The surface this antibody covers is a stretch of helices and adjoining loop on a GTP-binding protein from Gammaproteobacteria, where charged side chains lie among hydrophobic ones.

The target sequence, possibly just one domain of the protein, is: MSISDHALKNDFPEFAANILELRKSDDDFRKLSDDYDSLDKKIRGLEVRDVPTDDQHFNEMKLERARLKDTLYKRLTRY

The starting antibody Fv is: VH: QVQLVQSGAEVKKPGASVKVSCKAFGYTFTKHAIHWVRQAPGQGLEWVGWINLKSGKTNYAQKFQGRVTMTRDTSISTAYMELSRLRSDDTAVYYCARATDSGLGLDIWGQGTMVTVSS VL: DIQMTQSPSSVSASVGDRVTIACRASESLFKFLNWYQQRPGKAPQLLIYAATKLESGVPSRFSGSGSGTDFTLTINSLQPEDFATYYCQQTLDEPWTFGGGTKLEIK

Here is the predicted structure of the unmutated complex.
């Protein structure tokens, strides 16, 4: 299974056009979107490759991903 | 006390194979992955791949696919890297390095093993 | 593969100086960037992981900053033992790639 580089677009396909426009027009949104995609790629890469990491660090990454997703969703629903 | 000790220097001819060992001391061997990184004389660092020491699962950089094999023997806390069909540009110091608890970095490195490939 | 570009390739500085070394990634890493120090004839040593976190036992004069594509290692109040080559490394995606290195000469 390949790991997607476009997690935000895949999570919110109904907002695909809005994501493109916000990434062009809002530097903060672009940075948060990039951070989310990168963090998701790292987490899914660790899961797919069964690379050892302690549960605390892994859980912290998953929590941060959830926070980023919530922030991005709020921006998308406001657009 | 925590350390990785590698096998000694090797001189090989093109076409041969080399197997480098990496013995771990002072920690639970299978709790951390081992990565292999090489450095040609006067050059930078190049990642070769990793092995999960509990499962034996591996992943290699594309340029080494088909020529490198990483294994381990958990009973003696030793990881191995074998590189086959050696060429002169494989001349380098080969390091083993331990992944951190977080898996985000390489915190303990072996002393390095010089592999020289010459005709 | 994610390409890592370090600058400068070398720098000369005096004891007590503040030195900065830059590292740029070909794509966003979030914070999955490490810094290593390699003294002549020695294995690399981890200095900074996750862009900003100081590894245990590393002097506080070392600090890391940045996120995304642009990262910086800073050495405050340079000491004679800081003569070494410094490498950044991304850990977002395999192969884990390193920058080309920055040789720091104390003078």
């Amino acid at each position: 299974m390949s790991i997607s580089d476009h997690a935000l677009k895949n999570d919110f396909p109904e907002f695909a056009a809005n994501i493109l426009e916000l990434r062009k027009s809002d530097d903060d949104f672009r940075k948060l979107s990039d951070d989310y995609d990168s963090l998701d790629k790292k987490i899914r890469g660790l899961e797919v490759r069964d690379v050892p990491t302690d549960d605390q660090h892994f859980n912290e990454m998953k929590l941060e991903r959830a926070r980023l997703k919530d922030t991005l969703y709020k921006r998308l629903t406001r657009y | 006390q925590v350390q990785l000790v590698q096998s000694g220097a090797e001189v090989k001819k093109p076409g041969a194979s080399v197997k480098v060992s990496c013995k771990a001391f002072g920690y639970t061997f299978t709790k951390h992955a081992i990565h292999w990184v090489r450095q040609a004389p006067g050059q930078g660092l190049e990642w070769v791949g990793w092995i999960n020491l509990k499962s034996g699962k591996t992943n290699y950089a594309q340029k080494f696919q088909g020529r490198v094999t990483m294994t381990r023997d958990t009973s003696i806390s030793t990881a191995y890297m074998e590189l086959s069909r050696l060429r002169s540009d494989d001349t380098a110091v080969y390091y083993c390095a331990r992944a951190t608890d977080s898996g985000l970095g390489l915190d303990i490195w072996g002393q390095g093993t010089m592999v020289t490939v010459s005709s | 593969d994610i390409q890592m570009t370090q600058s400068p390739s070398s720098v000369s500085a005096s004891v007590g100086d503040r030195v900065t070394i830059a590292c740029r990634a070909s794509e966003s890493l979030f914070k999955f960037l490490n810094w290593y120090q390699q003294r002549p004839g020695k294995a690399p040593q981890l200095l900074i992981y996750a862009a900003t976190k100081l590894e245990s036992g590393v002097p506080s004069r070392f600090s890391g900053s940045g996120s995304g594509t642009d990262f910086t290692l800073t050495i405050n109040s340079l000491q004679p033992e800081d003569f070494a080559t410094y490498y950044c490394q991304q850990t977002l995606d395999e192969p884990w790639t390193f920058g080309g290195g920055t040789k720091l000469e104390i003078k």

The prefixes H: and L: mark the antibody's heavy and light chains, and residues without a prefix belong to the target. Numbering runs sequentially along each chain rather than following an antibody scheme. Every structure here is a computer model, and every effect on binding is predicted from such models rather than measured. Each mutant is made from the template, meaning the best design so far.

What does L:F32→A do in CDR-L1? The mutant is predicted to bind worse. The phenylalanine rests against L39, K42 and M61 on the target's helices, whereas with alanine the antibody cannot be placed reliably. A methyl group is probably too small to replace the ring, and the starting design remains the template.

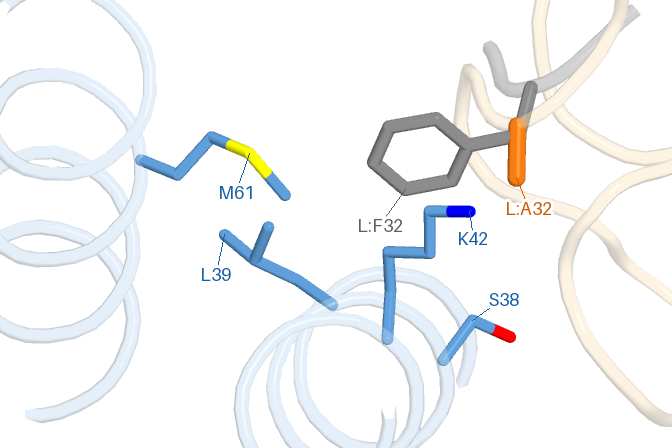
L:F32→A is shown with the old side chain in gray, the new one in orange, and target residues S38, L39, K42 and M61 in blue. Only one of the repeated predictions is pictured each time, with dashes for its possible hydrogen bonds; the text goes by what most predictions agree on, which may be fewer bonds.

How does L:E94→D, which shortens an acid in CDR-L3, fare? Predicted affinity is higher, and this mutant becomes the template. Glutamate only grazes R49, but aspartate forms a salt bridge with it, suggesting that the shorter side chain positions the charge better. Elsewhere, H:N52 gains a hydrogen bond to the R49 backbone, the H:G103 backbone bonds to K42, and L:K31 pairs with E64, while heavy-chain packing against V51 and P52 is lost.

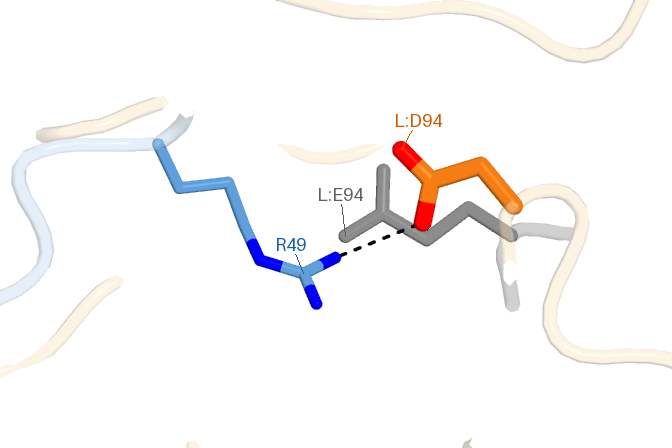
L:E94→D is shown beside target residue R49.

What happens when H:D101→Q, L:S28→N and L:T91→D arrive together? The modelled interface improves, and all three enter the template. L:N28 keeps the serine's backbone hydrogen bond to S38, adds side-chain bonds to D35 and S38, and lies against D34. L:D91 keeps a backbone bond to K42 and adds a salt bridge to it. In CDR-H3, H:Q101 merely skims V51, P52 and D55, much as the aspartate skims P52, and L:W96 loses its packing against R49. The new polar contacts plausibly help, but no edit can be credited alone.

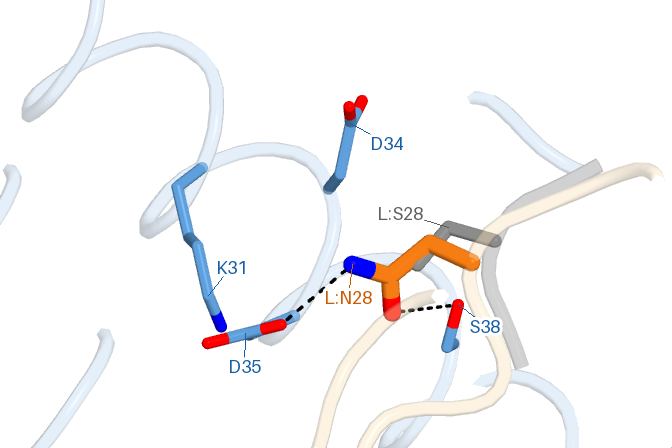
L:S28→N is shown with target residues K31, D34, D35 and S38.

What about H:K57→F in CDR-H2? Predicted affinity is far lower, so the lysine stays. It donates a hydrogen bond to the backbone of V48, which phenylalanine cannot do. That loss may be the cause, though the mutant yields no dependable structure to check.

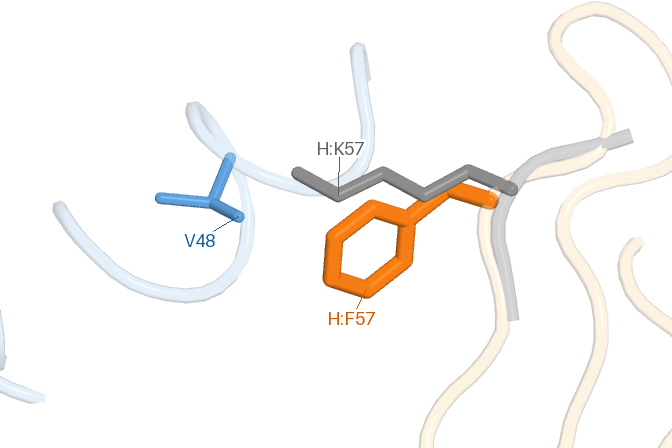
H:K57→F is laid onto the template's pose near target residue V48.

How does L:N28→M compare with the template? It is predicted to bind worse and is set aside. Methionine preserves the contact with D34 and the backbone bond to S38, but gives up the side-chain hydrogen bonds to D35 and S38. This polar patch appears to reward an amide more than a hydrophobic chain.

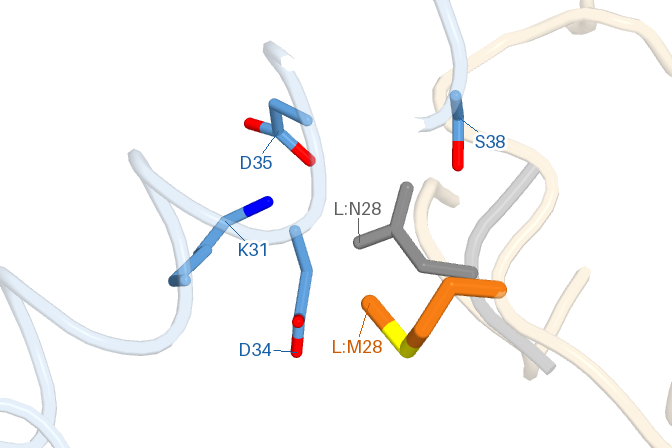
L:N28→M is shown among target residues K31, D34, D35 and S38.

What follows from adding a hydroxyl with L:F32→Y? The modelled interface deteriorates, and phenylalanine is kept. Tyrosine meets the same L39, K42 and M61, so the contacts do not explain the drop. Taken with the alanine mutant, it suggests a preference for a large, wholly nonpolar side chain.

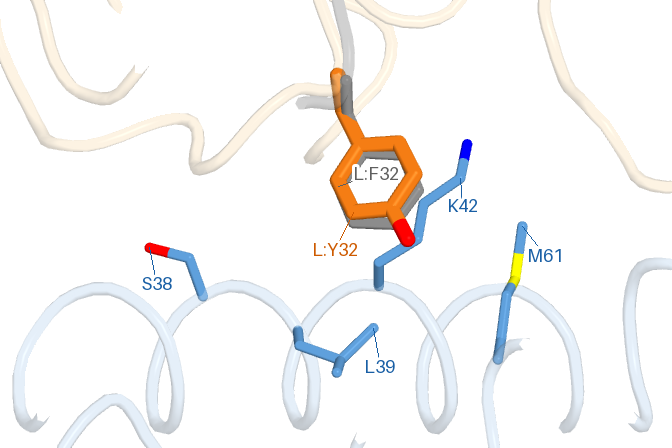
L:F32→Y is shown against target residues S38, L39, K42 and M61.

Where does L:F30→Q, in the same loop, lead? Predicted affinity is lower, and the template stands. The ring lies against D35, L39 and E64; glutamine still touches D35 and hydrogen-bonds to E64, but leaves L39. Hydrogen bonds from the L:N28 side chain to S38 and from framework residue L:S67 to K31 also disappear, and L:E27 comes near the like-charged D5. The new bond seemingly cannot repay these costs.

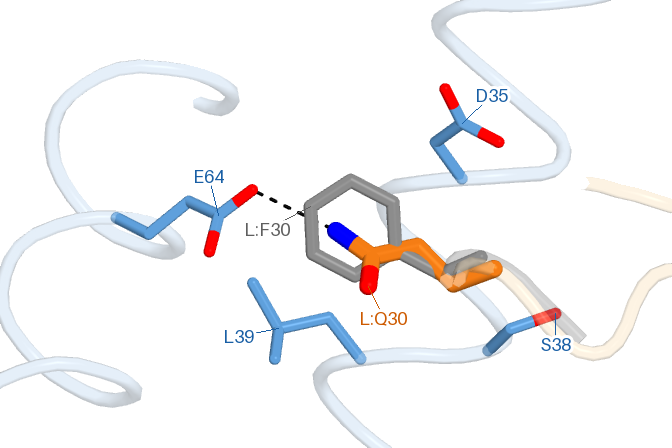
L:F30→Q is shown with target residues D35, S38, L39 and E64.

What is the combined effect of L:L29→V, L:Y49→E and L:L92→I? This mutant is predicted to bind far worse, and none of its edits is kept. In the template, L:L92 nestles against S38, K41 and K42, while L:L29 only brushes S38 and framework residue L:Y49 only brushes H57. The mutant has no trustworthy placement. Altered packing at L:L92 or disturbed support for the loops could be responsible, but the edits cannot be separated.

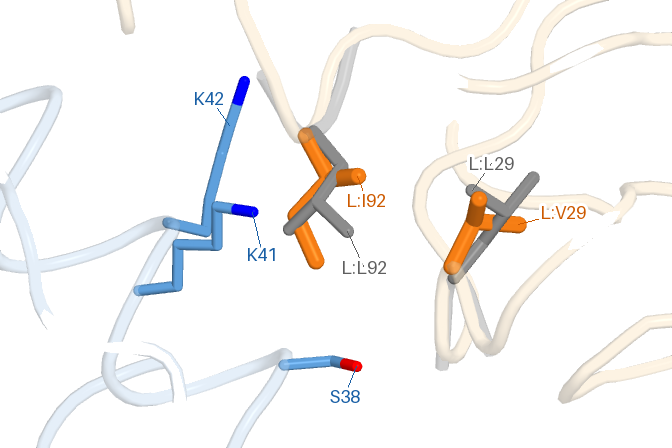
L:L92→I and L:L29→V are laid onto the template's pose near target residues S38, K41 and K42.

How does the interface respond to L:D93→W in CDR-L3? Predicted affinity is about the same, and the template keeps its aspartate. That residue both touches K41 and forms a salt bridge with it. Tryptophan gives up the bridge but lies across K41 and G45, so broader packing may compensate for the missing charge.

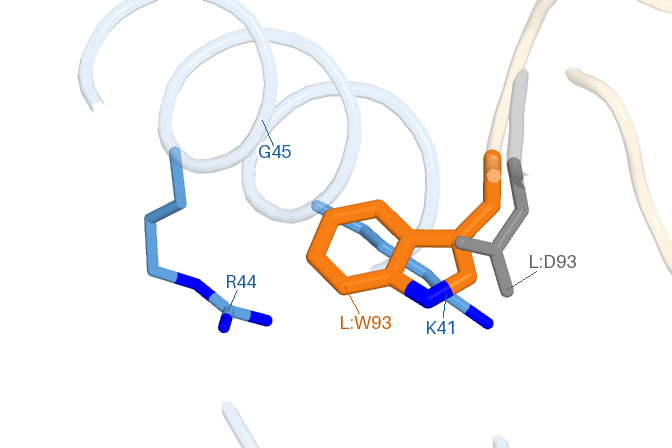
L:D93→W is shown with target residues K41, R44 and G45.

And what of L:D93→N at the same position? The modelled interface deteriorates sharply, and the edit is dropped. Asparagine resembles aspartate in shape but cannot form the salt bridge with K41, and no convincing bound arrangement emerges. Charge alone cannot be the explanation, since neutral tryptophan is tolerated. Perhaps asparagine loses the attraction without offering extra packing in return.

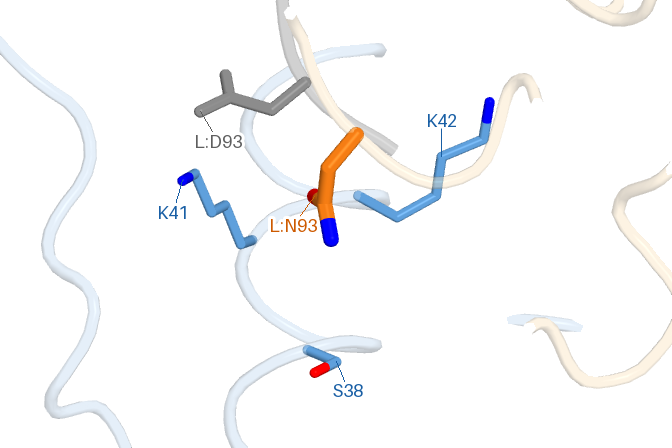
L:D93→N is shown with target residues S38, K41 and K42.

What comes of introducing a positive charge with L:F30→R? The mutant is predicted to bind worse, so the ring stays. Arginine maintains contact with L39 and forms a salt bridge with E64, but loses the ring's packing against D35 and E64. As with glutamine, hydrogen bonds from L:N28 to S38 and from L:S67 to K31 vanish. Phenylalanine may seat this part of the light chain so that those bonds can form.

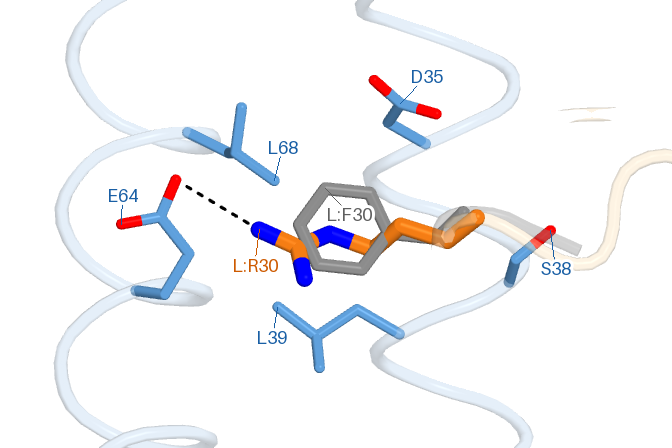
L:F30→R is shown with target residues D35, S38, L39, E64 and L68.

What does L:L92→A do to binding? Predicted affinity is lower, and leucine is retained. Alanine scarcely reaches S38, K41 and K42, against which leucine fits closely. The L:N28 side chain also loses its bond to S38, although the L:L29 backbone gains one and H:K57 settles against V48. Lysines have long hydrocarbon stems, which probably explains why leucine suits this charged patch.

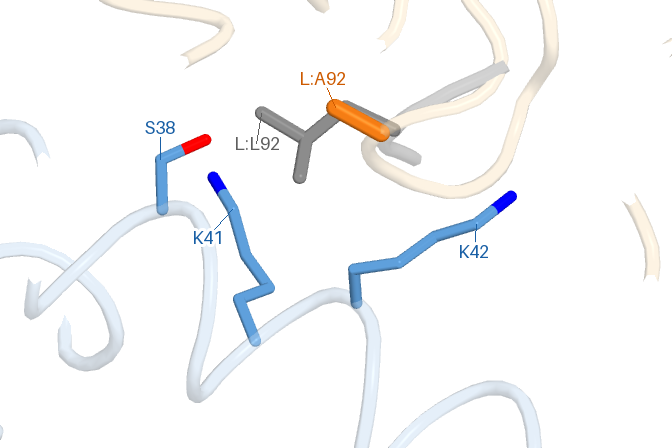
L:L92→A is shown beside target residues S38, K41 and K42.

How does H:A33→M in CDR-H1 turn out? The modelled interface improves, making this mutant the template. Alanine has no lasting contact with the target, whereas methionine reaches V51 and P52 in its loop. H:N52 also gains a hydrogen bond to the D50 backbone, while packing is lost between H:L104 and H57 and between L:F32 and M61. Covering the nonpolar loop residues likely outweighs those losses.

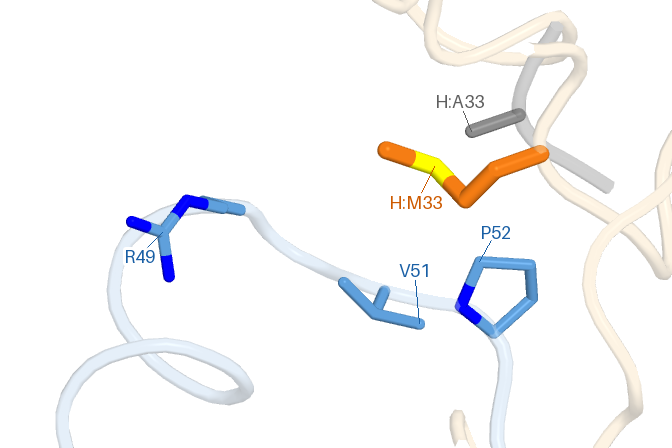
H:A33→M is shown with target residues R49, V51 and P52.

What is the effect of L:D91→V in CDR-L3? The mutant is predicted to bind far worse and is discarded. Aspartate holds K42 through both a backbone hydrogen bond and a salt bridge; with valine, the antibody's position on the target is uncertain. A reasonable inference is that K42, flanked by L:F32 and L:L92, needs a polar partner for its charged tip.

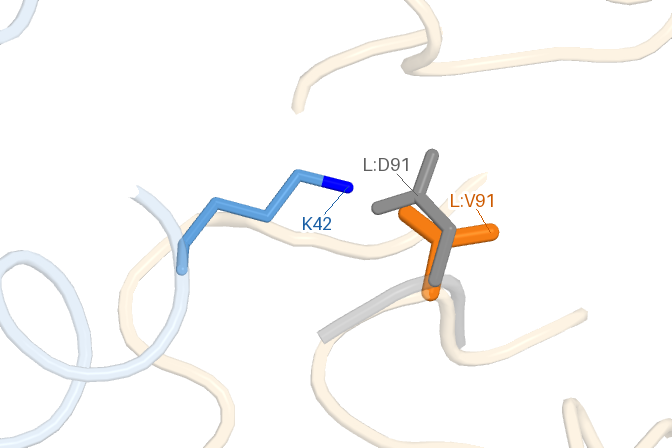
L:D91→V is laid onto the template's pose beside target residue K42.

What happens when L:D93→E lengthens an acid? Predicted affinity is essentially unchanged, and the template stays as it is. Aspartate by now forms salt bridges with both K41 and R49. Glutamate bridges only K41, no longer packs against it and approaches the like-charged D5, while L:E27 loses its own bridge to K41. These contacts look poorer, so they do not account for the even result.

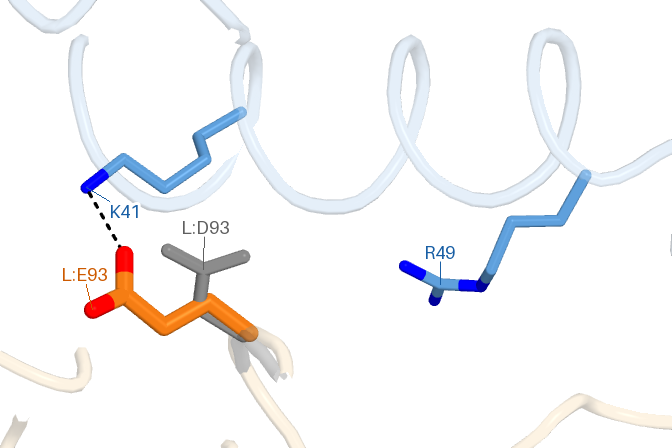
L:D93→E is shown with target residues K41 and R49.

How does L:K31→Y in CDR-L1 fare? It is predicted to bind about as well as the template and is not adopted. The lysine's salt bridge with E64 gives way to a glancing contact between tyrosine and M61. That bridge may contribute little overall, as is common when water competes for the charges.

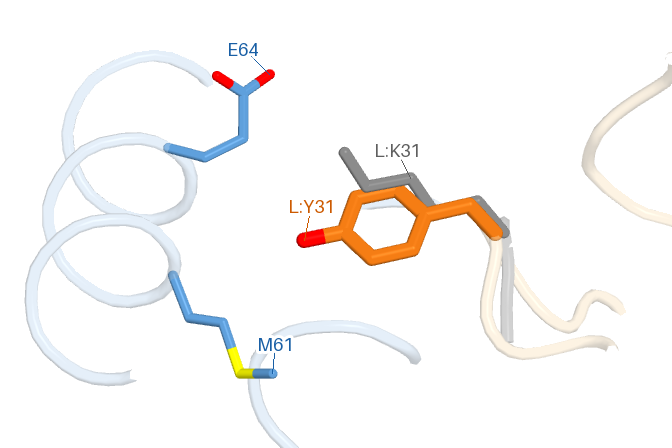
L:K31→Y is shown near target residues M61 and E64.

The best design overall therefore carries H:A33→M, H:D101→Q, L:S28→N, L:T91→D and L:E94→D. It is predicted to bind far better than the starting antibody, and its interface is modelled with confidence.

Its sequence is: VH: QVQLVQSGAEVKKPGASVKVSCKAFGYTFTKHMIHWVRQAPGQGLEWVGWINLKSGKTNYAQKFQGRVTMTRDTSISTAYMELSRLRSDDTAVYYCARATQSGLGLDIWGQGTMVTVSS VL: DIQMTQSPSSVSASVGDRVTIACRASENLFKFLNWYQQRPGKAPQLLIYAATKLESGVPSRFSGSGSGTDFTLTINSLQPEDFATYYCQQDLDDPWTFGGGTKLEIK

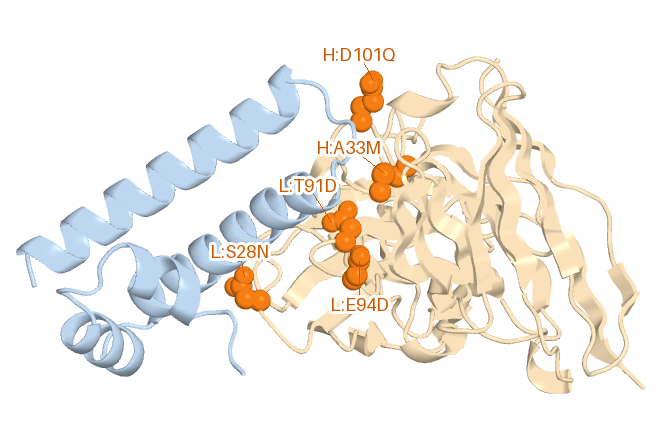
The whole complex is shown with the target in pale blue, the antibody in pale orange, and side chains that differ from the start as orange spheres.

What, then, does this target want from a binder? The predictions favor acids in CDR-L3 facing its basic residues, particularly aspartate at L:91 for K42 and at L:94 for R49. At L:93, beside K41, either acid or a tryptophan serves. Along the helices they favor phenylalanines at L:30 and L:32 around L39, leucine at L:92 against K41 and K42, and asparagine at L:28 to bond with D35 and S38. Around the target's loop they favor methionine at H:33 over V51 and P52, and a hydrogen-bond donor such as lysine at H:57 for the V48 backbone. Position L:31 accepts either lysine or tyrosine.

The same predictions argue against shrinking L:F32 or L:L92, making either phenylalanine more polar, placing asparagine at L:93, or putting hydrophobic side chains in place of L:N28, L:D91 or H:K57.